# A nanobody against Na(+)-translocating NADH-quinone reductase subunit F

The starting design is a 126-residue nanobody (VHH) directed at bacterial Na(+)-translocating NADH-quinone reductase subunit F. All structures and changes in binding here are computed, not measured.

Target sequence: MVESKKNIHELGVNYINDLLERVGFTIHEVNVDPDHHFQIYAQFKERALLIAVRTAYHPGAGTIDETMRQRLVEEARQLKAVPHFAGLSLTTSAANDSQLDNIDEEGTYEIFFSGMIAVR

Starting nanobody: EVQLVESGGGLVQAGDSLRLSCTASGRGFSDYDYAWFRQAPGKEREFVSVISIRFGILDYADSVRGRFSISADSAKNTVYLQMNSLKPEDTAVYYCAVDESGNSNDYDKAEQYDHWGQGTQVTVSS

A model of the two together, with the target as the first chain:
């Protein structure tokens, strides 16, 4: 399978960023480097999140290895934030698949995930 | 004021599954953090799991991670705790709790929670 040169990682980071903004978070930092231990630092009042975002093509989902998990946890401690992980699954569809869960968009892709799960 | 009613507890054998339910009364269900705590005889109440429905945030105590799953059904104002691969050390009274502020990093601390249910007993025999 030819891996897409499109940066599905950036699509996933942008998806989580947009979600956080919609629910009222202030975004302090966005980092689209997949080799960085976090991609989003955000805050809602006293609730501060440090989030690692990883995306993979369906049927897989993004994963985070132990080294990155440990770096995420340590930096969250220094920032007094709670470290989280969002593992996203992305599907692409033909342009004529208008039955995606986003009624107003062309059916170019869908993103699924189980929520932002705290890491310890 | 929010009131919480737990159900679904019982006596099971090690390796079994149970699903606990916590039904909330009142308004604002989707804006709150809901947590499960448990207390075994002679032990302190300990954090099990939390869901922040508004933000899509989840957490689990290390002792249950991978075996328990928290979820919510906003149409039924109900939070669920699916408990798989139960062990005798999971034996406890399980409590549902709500934090109406929904904005605390200390959601694994019992003092963050405004209201508590009466608890439901889970007993896992070996």
């Amino acid at each position: 399978m030819v891996e897409s040169k499109k940066n599905i990682h950036e699509l996933g980071v942008n998806y989580i960023n947009d979600l956080l903004e919609r629910v009222g978070f202030t975004i302090h930092e966005v980092n689209v480097d997949p080799d960085h231990h976090f991609q989003i630092y955000a805050q809602f009042k006293e609730r501060a999140l440090l989030i690692a975002v990883r995306t993979a093509y369906h049927p897989g989902a993004g994963t985070i290895d132990e080294t990155m998990r440990q770096r995420l946890v340590e930096e969250a401690r220094q920032l007094k934030a709670v470290p989280h992980f969002a593992g996203l699954s992305l599907t692409t569809s033909a342009a004529n698949d208008s039955q995606l869960d986003n009624i107003d968009e062309e059916g170019t892709y869908e993103i699924f995930f189980s929520g932002m799960i705290a890491v310890r | 004021e929010v009131q919480l009613v737990e159900s679904g507890g019982g006596l099971v054998q090690a390796g079994d599954s149970l699903r606990l339910s916590c039904t909330a009364s009142g308004r604002g269900f989707s804006d709150y953090d809901y947590a499960w705590f448990r207390q075994a005889p002679g032990k302190e109440r300990e954090f099990v799991s939390v869901i922040s429905i508004r933000f899509g945030i989840l957490d689990y105590a290390d002792s249950v991670r991978g075996r328990f799953s928290i979820s919510a059904d906003s149409a039924k104002n109900t939070v669920y705790l699916q408990m798989n691969s139960l062990k005798p050390e999971d034996t406890a009274v399980y409590y549902c709790a709500v934090d109406e502020s929904g904005n605390s990093n200390d959601y694994d601390k019992a003092e963050q929670y405004d209201h508590w249910g009466q608890g439901t007993q889970v007993t896992v025999s070996s």

Numbering is sequential along each chain, with no antibody scheme. The binder's CDR2 runs along a target strand, where G56 and L58 pair with the backbone of target M116 and A118. Binder F55 rests against target V23, F25, F44 and R47, and binder D59 forms a salt bridge with target R120. Target R47 also meets binder D33, S52, I57 and the CDR3 backbone.

Replacements are always in the binder, and each trial is built on and compared with the best design so far.

## Trial 1

Carrying G56A/N103T, the binder is predicted to bind better than the start. In CDR2, A56 keeps the backbone bond to target M116 and adds contact with F113. In CDR3, T103 preserves the asparagine's contacts and gains a hydrogen bond to target E46. Both residues also restrict the backbone more, which may steady the loops, though neither is tested alone. Both are carried forward.

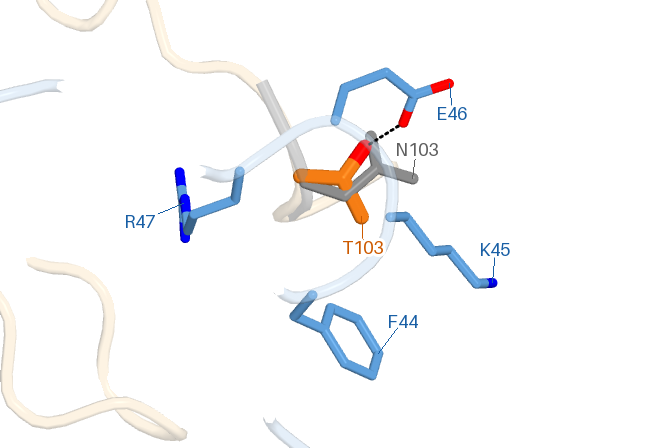
N103T beside target F44, K45, E46 and R47, with the old side chain gray, the new one orange and target residues blue. Each close-up shows one of several predicted models, with close polar atoms joined by dashes; only those that persist from model to model count as bonds in the text.

## Trial 2

Set against the best design so far, F55Y/G102D gives much worse predicted binding. Y55 stays on target V23, F25 and F44 but leaves R47. D102 loses the glycine's backbone bond to R47 and finds no steady partner, so a weaker hold on that arginine may be the cost.

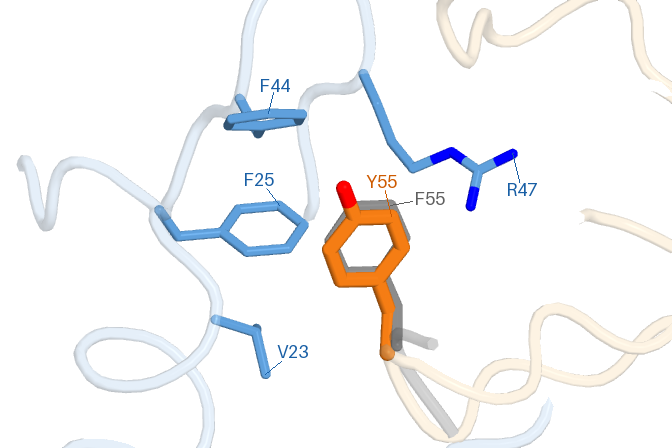
F55Y with target V23, F25, F44 and R47.

## Trial 3

With D59T/S104T applied, predicted binding is sharply reduced. T59 still touches target A118 but lacks the charge for a salt bridge with R120. In CDR3, T104 only grazes target E46 and R47, whereas serine's backbone bonded to R47. Either loss could matter.

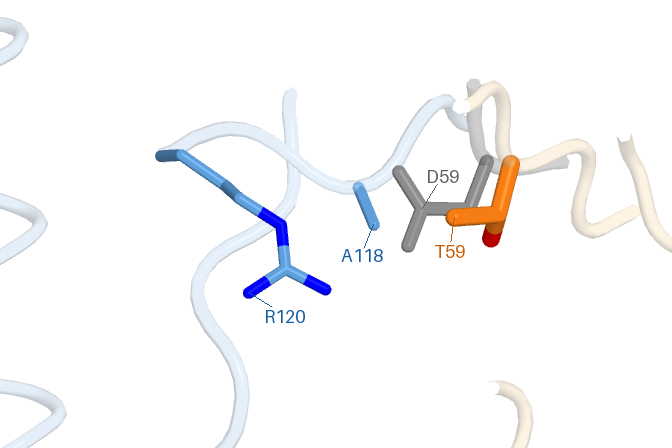
D59T with target A118 and R120.

## Trial 4

As a result of F55L/T103W, predicted affinity falls steeply. The smaller L55 no longer reaches target F25 or R47. W103 lies against target F44 and R47 but gives up threonine's hydrogen bonds. Binder D33 and S52 also let go of R47, suggesting that the bulky indole disturbs this polar cluster.

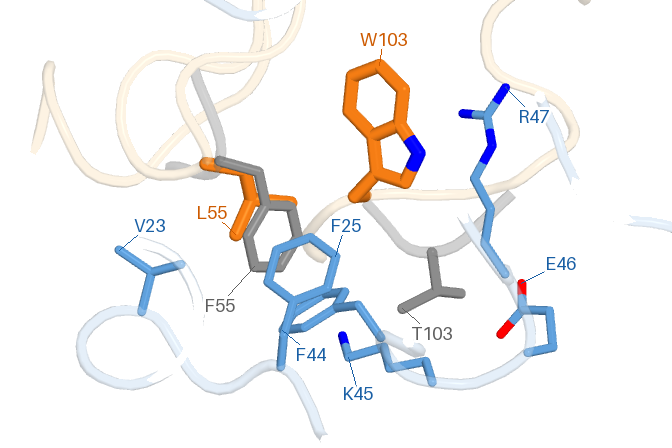
F55L/T103W with target V23, F25 and F44 through R47.

## Trial 5

The computed effect of D59Y/G102T on binding is strongly negative. Y59 leans on target A118 and R120, trading a charge pair for packing. T102 loses the backbone bond to target R47, as aspartate did, perhaps because this part of CDR3 needs glycine's flexibility.

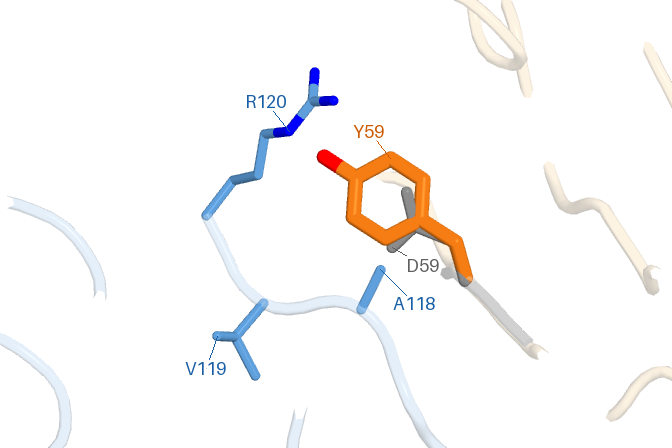
D59Y with target A118, V119 and R120.

## Trial 6

Carrying I57L/D106Y, the binder improves in predicted binding. Isoleucine at this stage touches target R47 and L49, and leucine extends that contact to H84 and M116. Branching farther from the backbone, it may fill this largely hydrophobic patch better. Position 106 has no steady target contact before or after, though an indirect contribution is possible. Both replacements are carried forward.

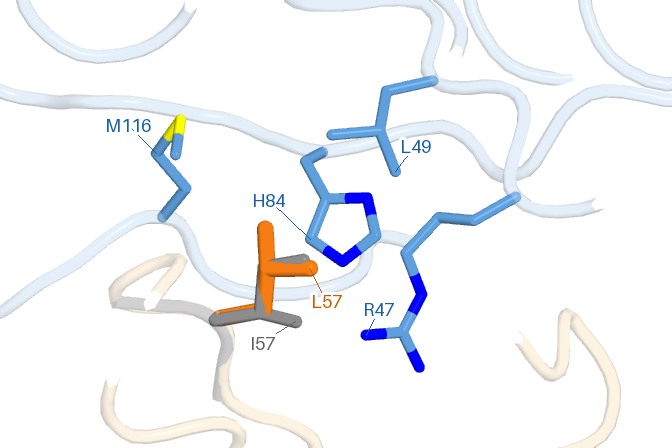
I57L with target R47, L49, H84 and M116.

## Trial 7

Compared with the best design so far, S104W/N105L is predicted to bind less well. W104 gains packing on target R47 and H84 and a hydrogen bond to H84, but loses serine's backbone bond to R47. L105 cannot reproduce asparagine's bonds to the backbone of target E46 and A48. Binder D33 and S52 also release R47, and the new packing apparently fails to compensate.

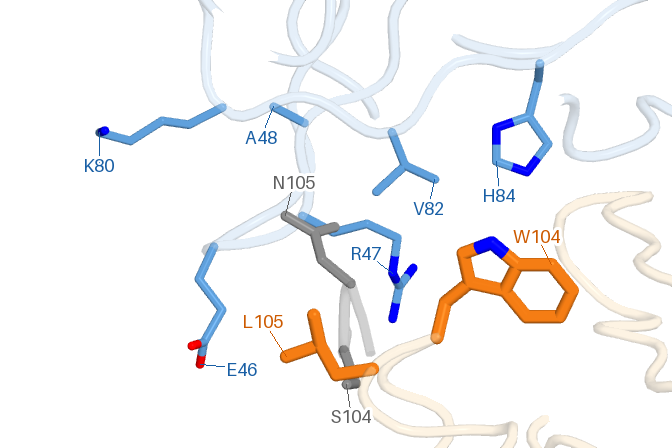
S104W/N105L with target E46, R47, A48, K80, V82 and H84.

## Trial 8

With L57N/N105T applied, binding is expected to be much weaker. N57 hydrogen-bonds to target H84 but leaves R47 and L49, placing a polar amide where leucine packed. The shorter T105 still touches target V82 but makes no bonds to the E46 and A48 backbone.

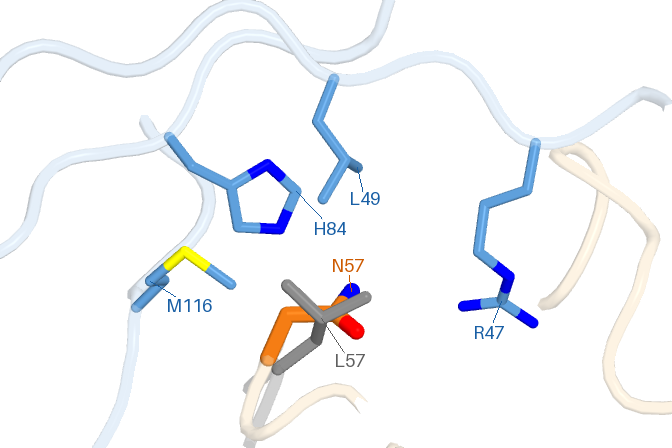
L57N with target R47, L49, H84 and M116.

## Trial 9

As a result of F55Y/L58V, modelled affinity drops substantially. Both residues keep their predecessors' contacts, including position 58's backbone pairing with target M116 and A118, so their own contacts do not explain the result. The visible losses are elsewhere: binder R54 leaves target F44, binder L57 leaves R47, and binder Y107 loses its bond to H84.

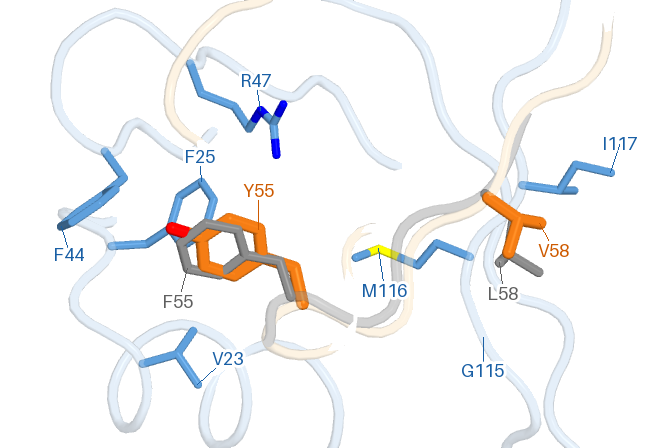
F55Y/L58V with target V23, F25, F44, R47, G115, M116 and I117.

## Trial 10

The predicted effect of D59E/Y107K on binding is negative. E59 preserves the salt bridge with target R120, although binder Y60 loses its backbone bond to that residue. In CDR3, K107 gives up tyrosine's packing and hydrogen bond with target H84 and merely brushes the like-charged R47, a plausible source of the decline.

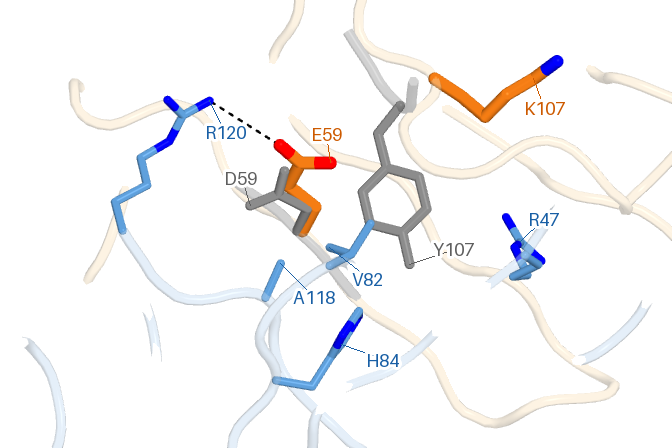
D59E/Y107K with target R47, V82, H84, A118 and R120.

## Trial 11

Carrying A56G/S101Y, the binder is impaired in predicted binding. G56 keeps the backbone bond to target M116, and position 101 in CDR3 has no steady contact either way. Binder R54 and Y107 lose packing on target V23 and H84, respectively. Restoring glycine may loosen CDR2, but the contacts offer little explanation.

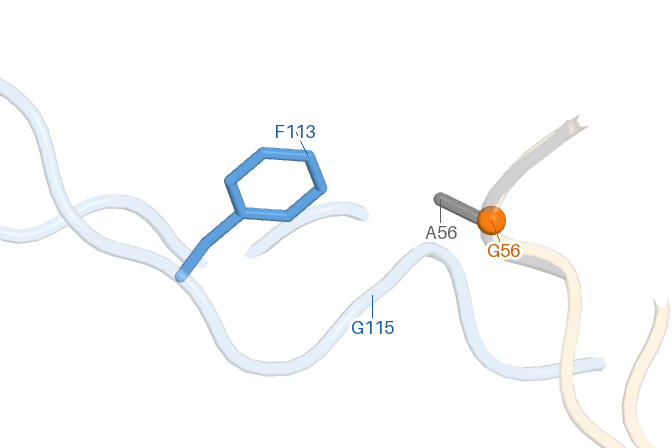
A56G with target F113 and G115.

## Trial 12

Against the best design so far, D33E/T103K yields weaker predicted binding. In CDR1, E33 retains the salt bridge with target R47. K103 touches only target F44, losing K45 and the backbone bond to R47, while binder S52 and G102 also lose their bonds to R47. A longer acid or an added positive charge could each unsettle this cluster.

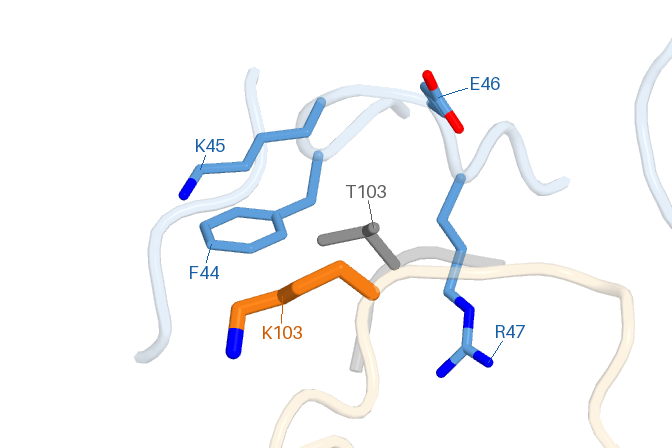
T103K with target F44, K45, E46 and R47.

## Trial 13

With D33V/R54G applied, predicted binding is greatly reduced, and the binder cannot be placed reliably on the target. Valine removes the charge that paired with target R47. Glycine removes the CDR2 side chain that bonded to the backbone of target V23 and lay against V23 and F44.

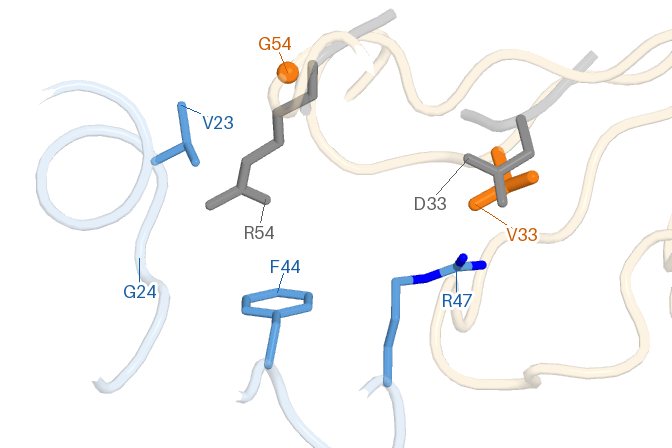
D33V/R54G with target V23, G24, F44 and R47.

## Trial 14

As a result of F55M/D59N, computed affinity decreases markedly. M55 covers target V23, F25 and F44, but lacks the flat ring and misses R47. N59 is close to aspartate in shape yet forms no salt bridge with target R120, which suggests that charge matters here.

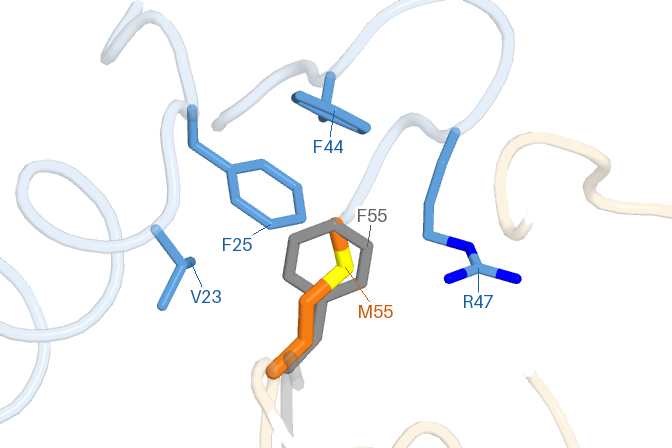
F55M with target V23, F25, F44 and R47.

## Trial 15

The effect of S104K/N105D on binding is predicted to be negative. K104 keeps the backbone bond to target R47. D105 loses the bonds to the target's E46 and A48 backbone, probably because a carboxylate cannot donate hydrogen bonds as an amide does. Binder T103 also loses its backbone bond to R47.

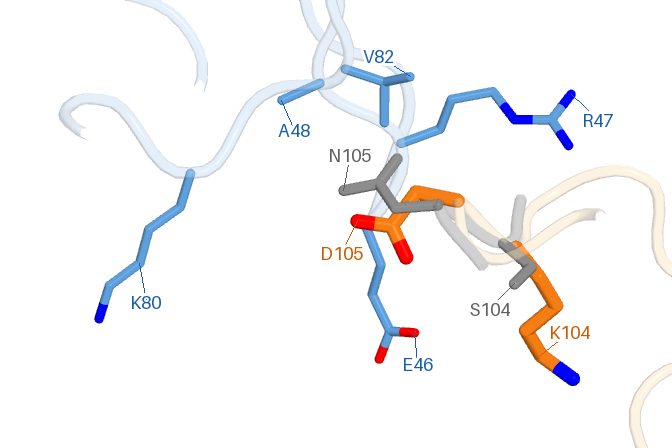
S104K/N105D with target E46, R47, A48, K80 and V82.

## Trial 16

Carrying R54G/L57F, the binder is severely impaired in predicted binding, and its position on the target is uncertain. Glycine removes the arginine's hold on target V23 and F44, while phenylalanine may crowd the patch around target L49 and M116. Both trials containing R54G lose a reliable pose, which implicates it without isolating it.

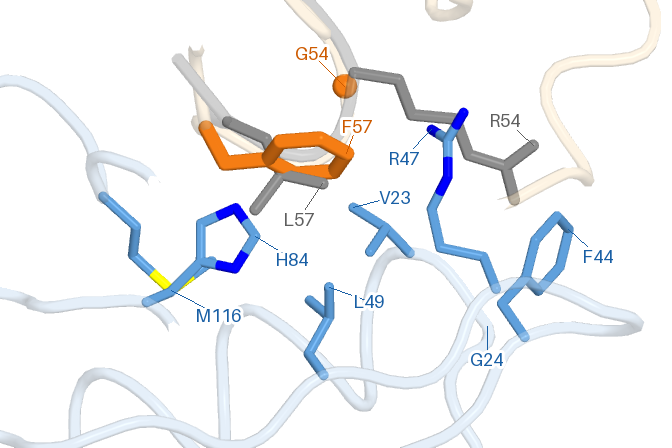
R54G/L57F with target V23, G24, F44, R47, L49, H84 and M116.

## Trial 17

Relative to the best design so far, R54W/F55Y is predicted to bind far worse. W54 retains packing on target V23 and F44 but loses the bond to V23's backbone. Y55 shifts from target F44 toward L19 and M116 and hydrogen-bonds to R47. Binder L57 loses contact with R47 and M116, suggesting that the new rings displace it.

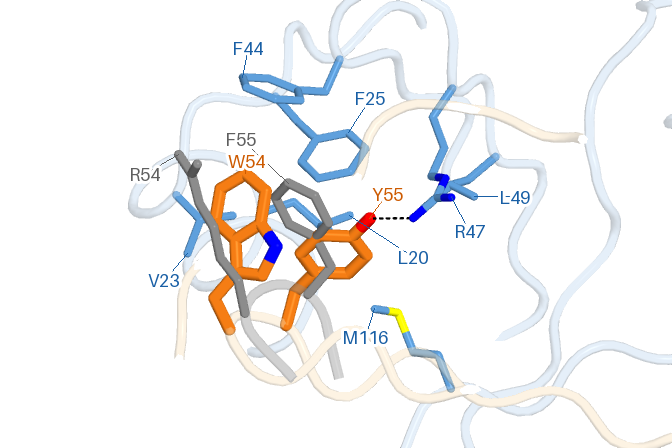
R54W/F55Y with target L20, V23, F25, F44, R47, L49 and M116.

## What the target wants

The best design overall comes from trial 6 and carries G56A/I57L/N103T/D106Y. It has a confidently modelled interface and is predicted to bind far better than the start.

Final nanobody: EVQLVESGGGLVQAGDSLRLSCTASGRGFSDYDYAWFRQAPGKEREFVSVISIRFALLDYADSVRGRFSISADSAKNTVYLQMNSLKPEDTAVYYCAVDESGTSNYYDKAEQYDHWGQGTQVTVSS

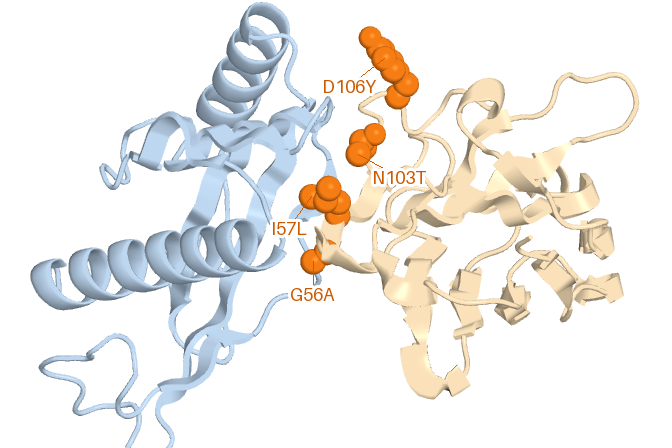
The whole final complex, with the target pale blue, the binder pale orange and side chains that differ from the start as orange spheres.

Every trial changes two residues, so preferences at single positions are inferences. In the binder's CDR2, the predictions favor arginine at 54 and phenylalanine at 55 against target V23 and F44, with leucine at 57 on the L49, H84 and M116 patch. Binder A56 and L58 pair with the target's edge strand, and an acid at 59, preferably aspartate, meets target R120.

Around target R47, the predictions favor binder D33 and S52 together with a compact G102, T103 and S104, whose backbone bonds to the arginine. Binder N105 supplies an amide for the backbone of target E46 and A48, and binder Y107 a ring and hydroxyl for target H84.

The predictions argue against bulky or charged side chains at binder positions 102 to 104, removing the charge at 33, 54 or 59, and exchanging F55 even for tyrosine. Extra packing is not favored when it displaces the hydrogen bonds and salt bridges already in place.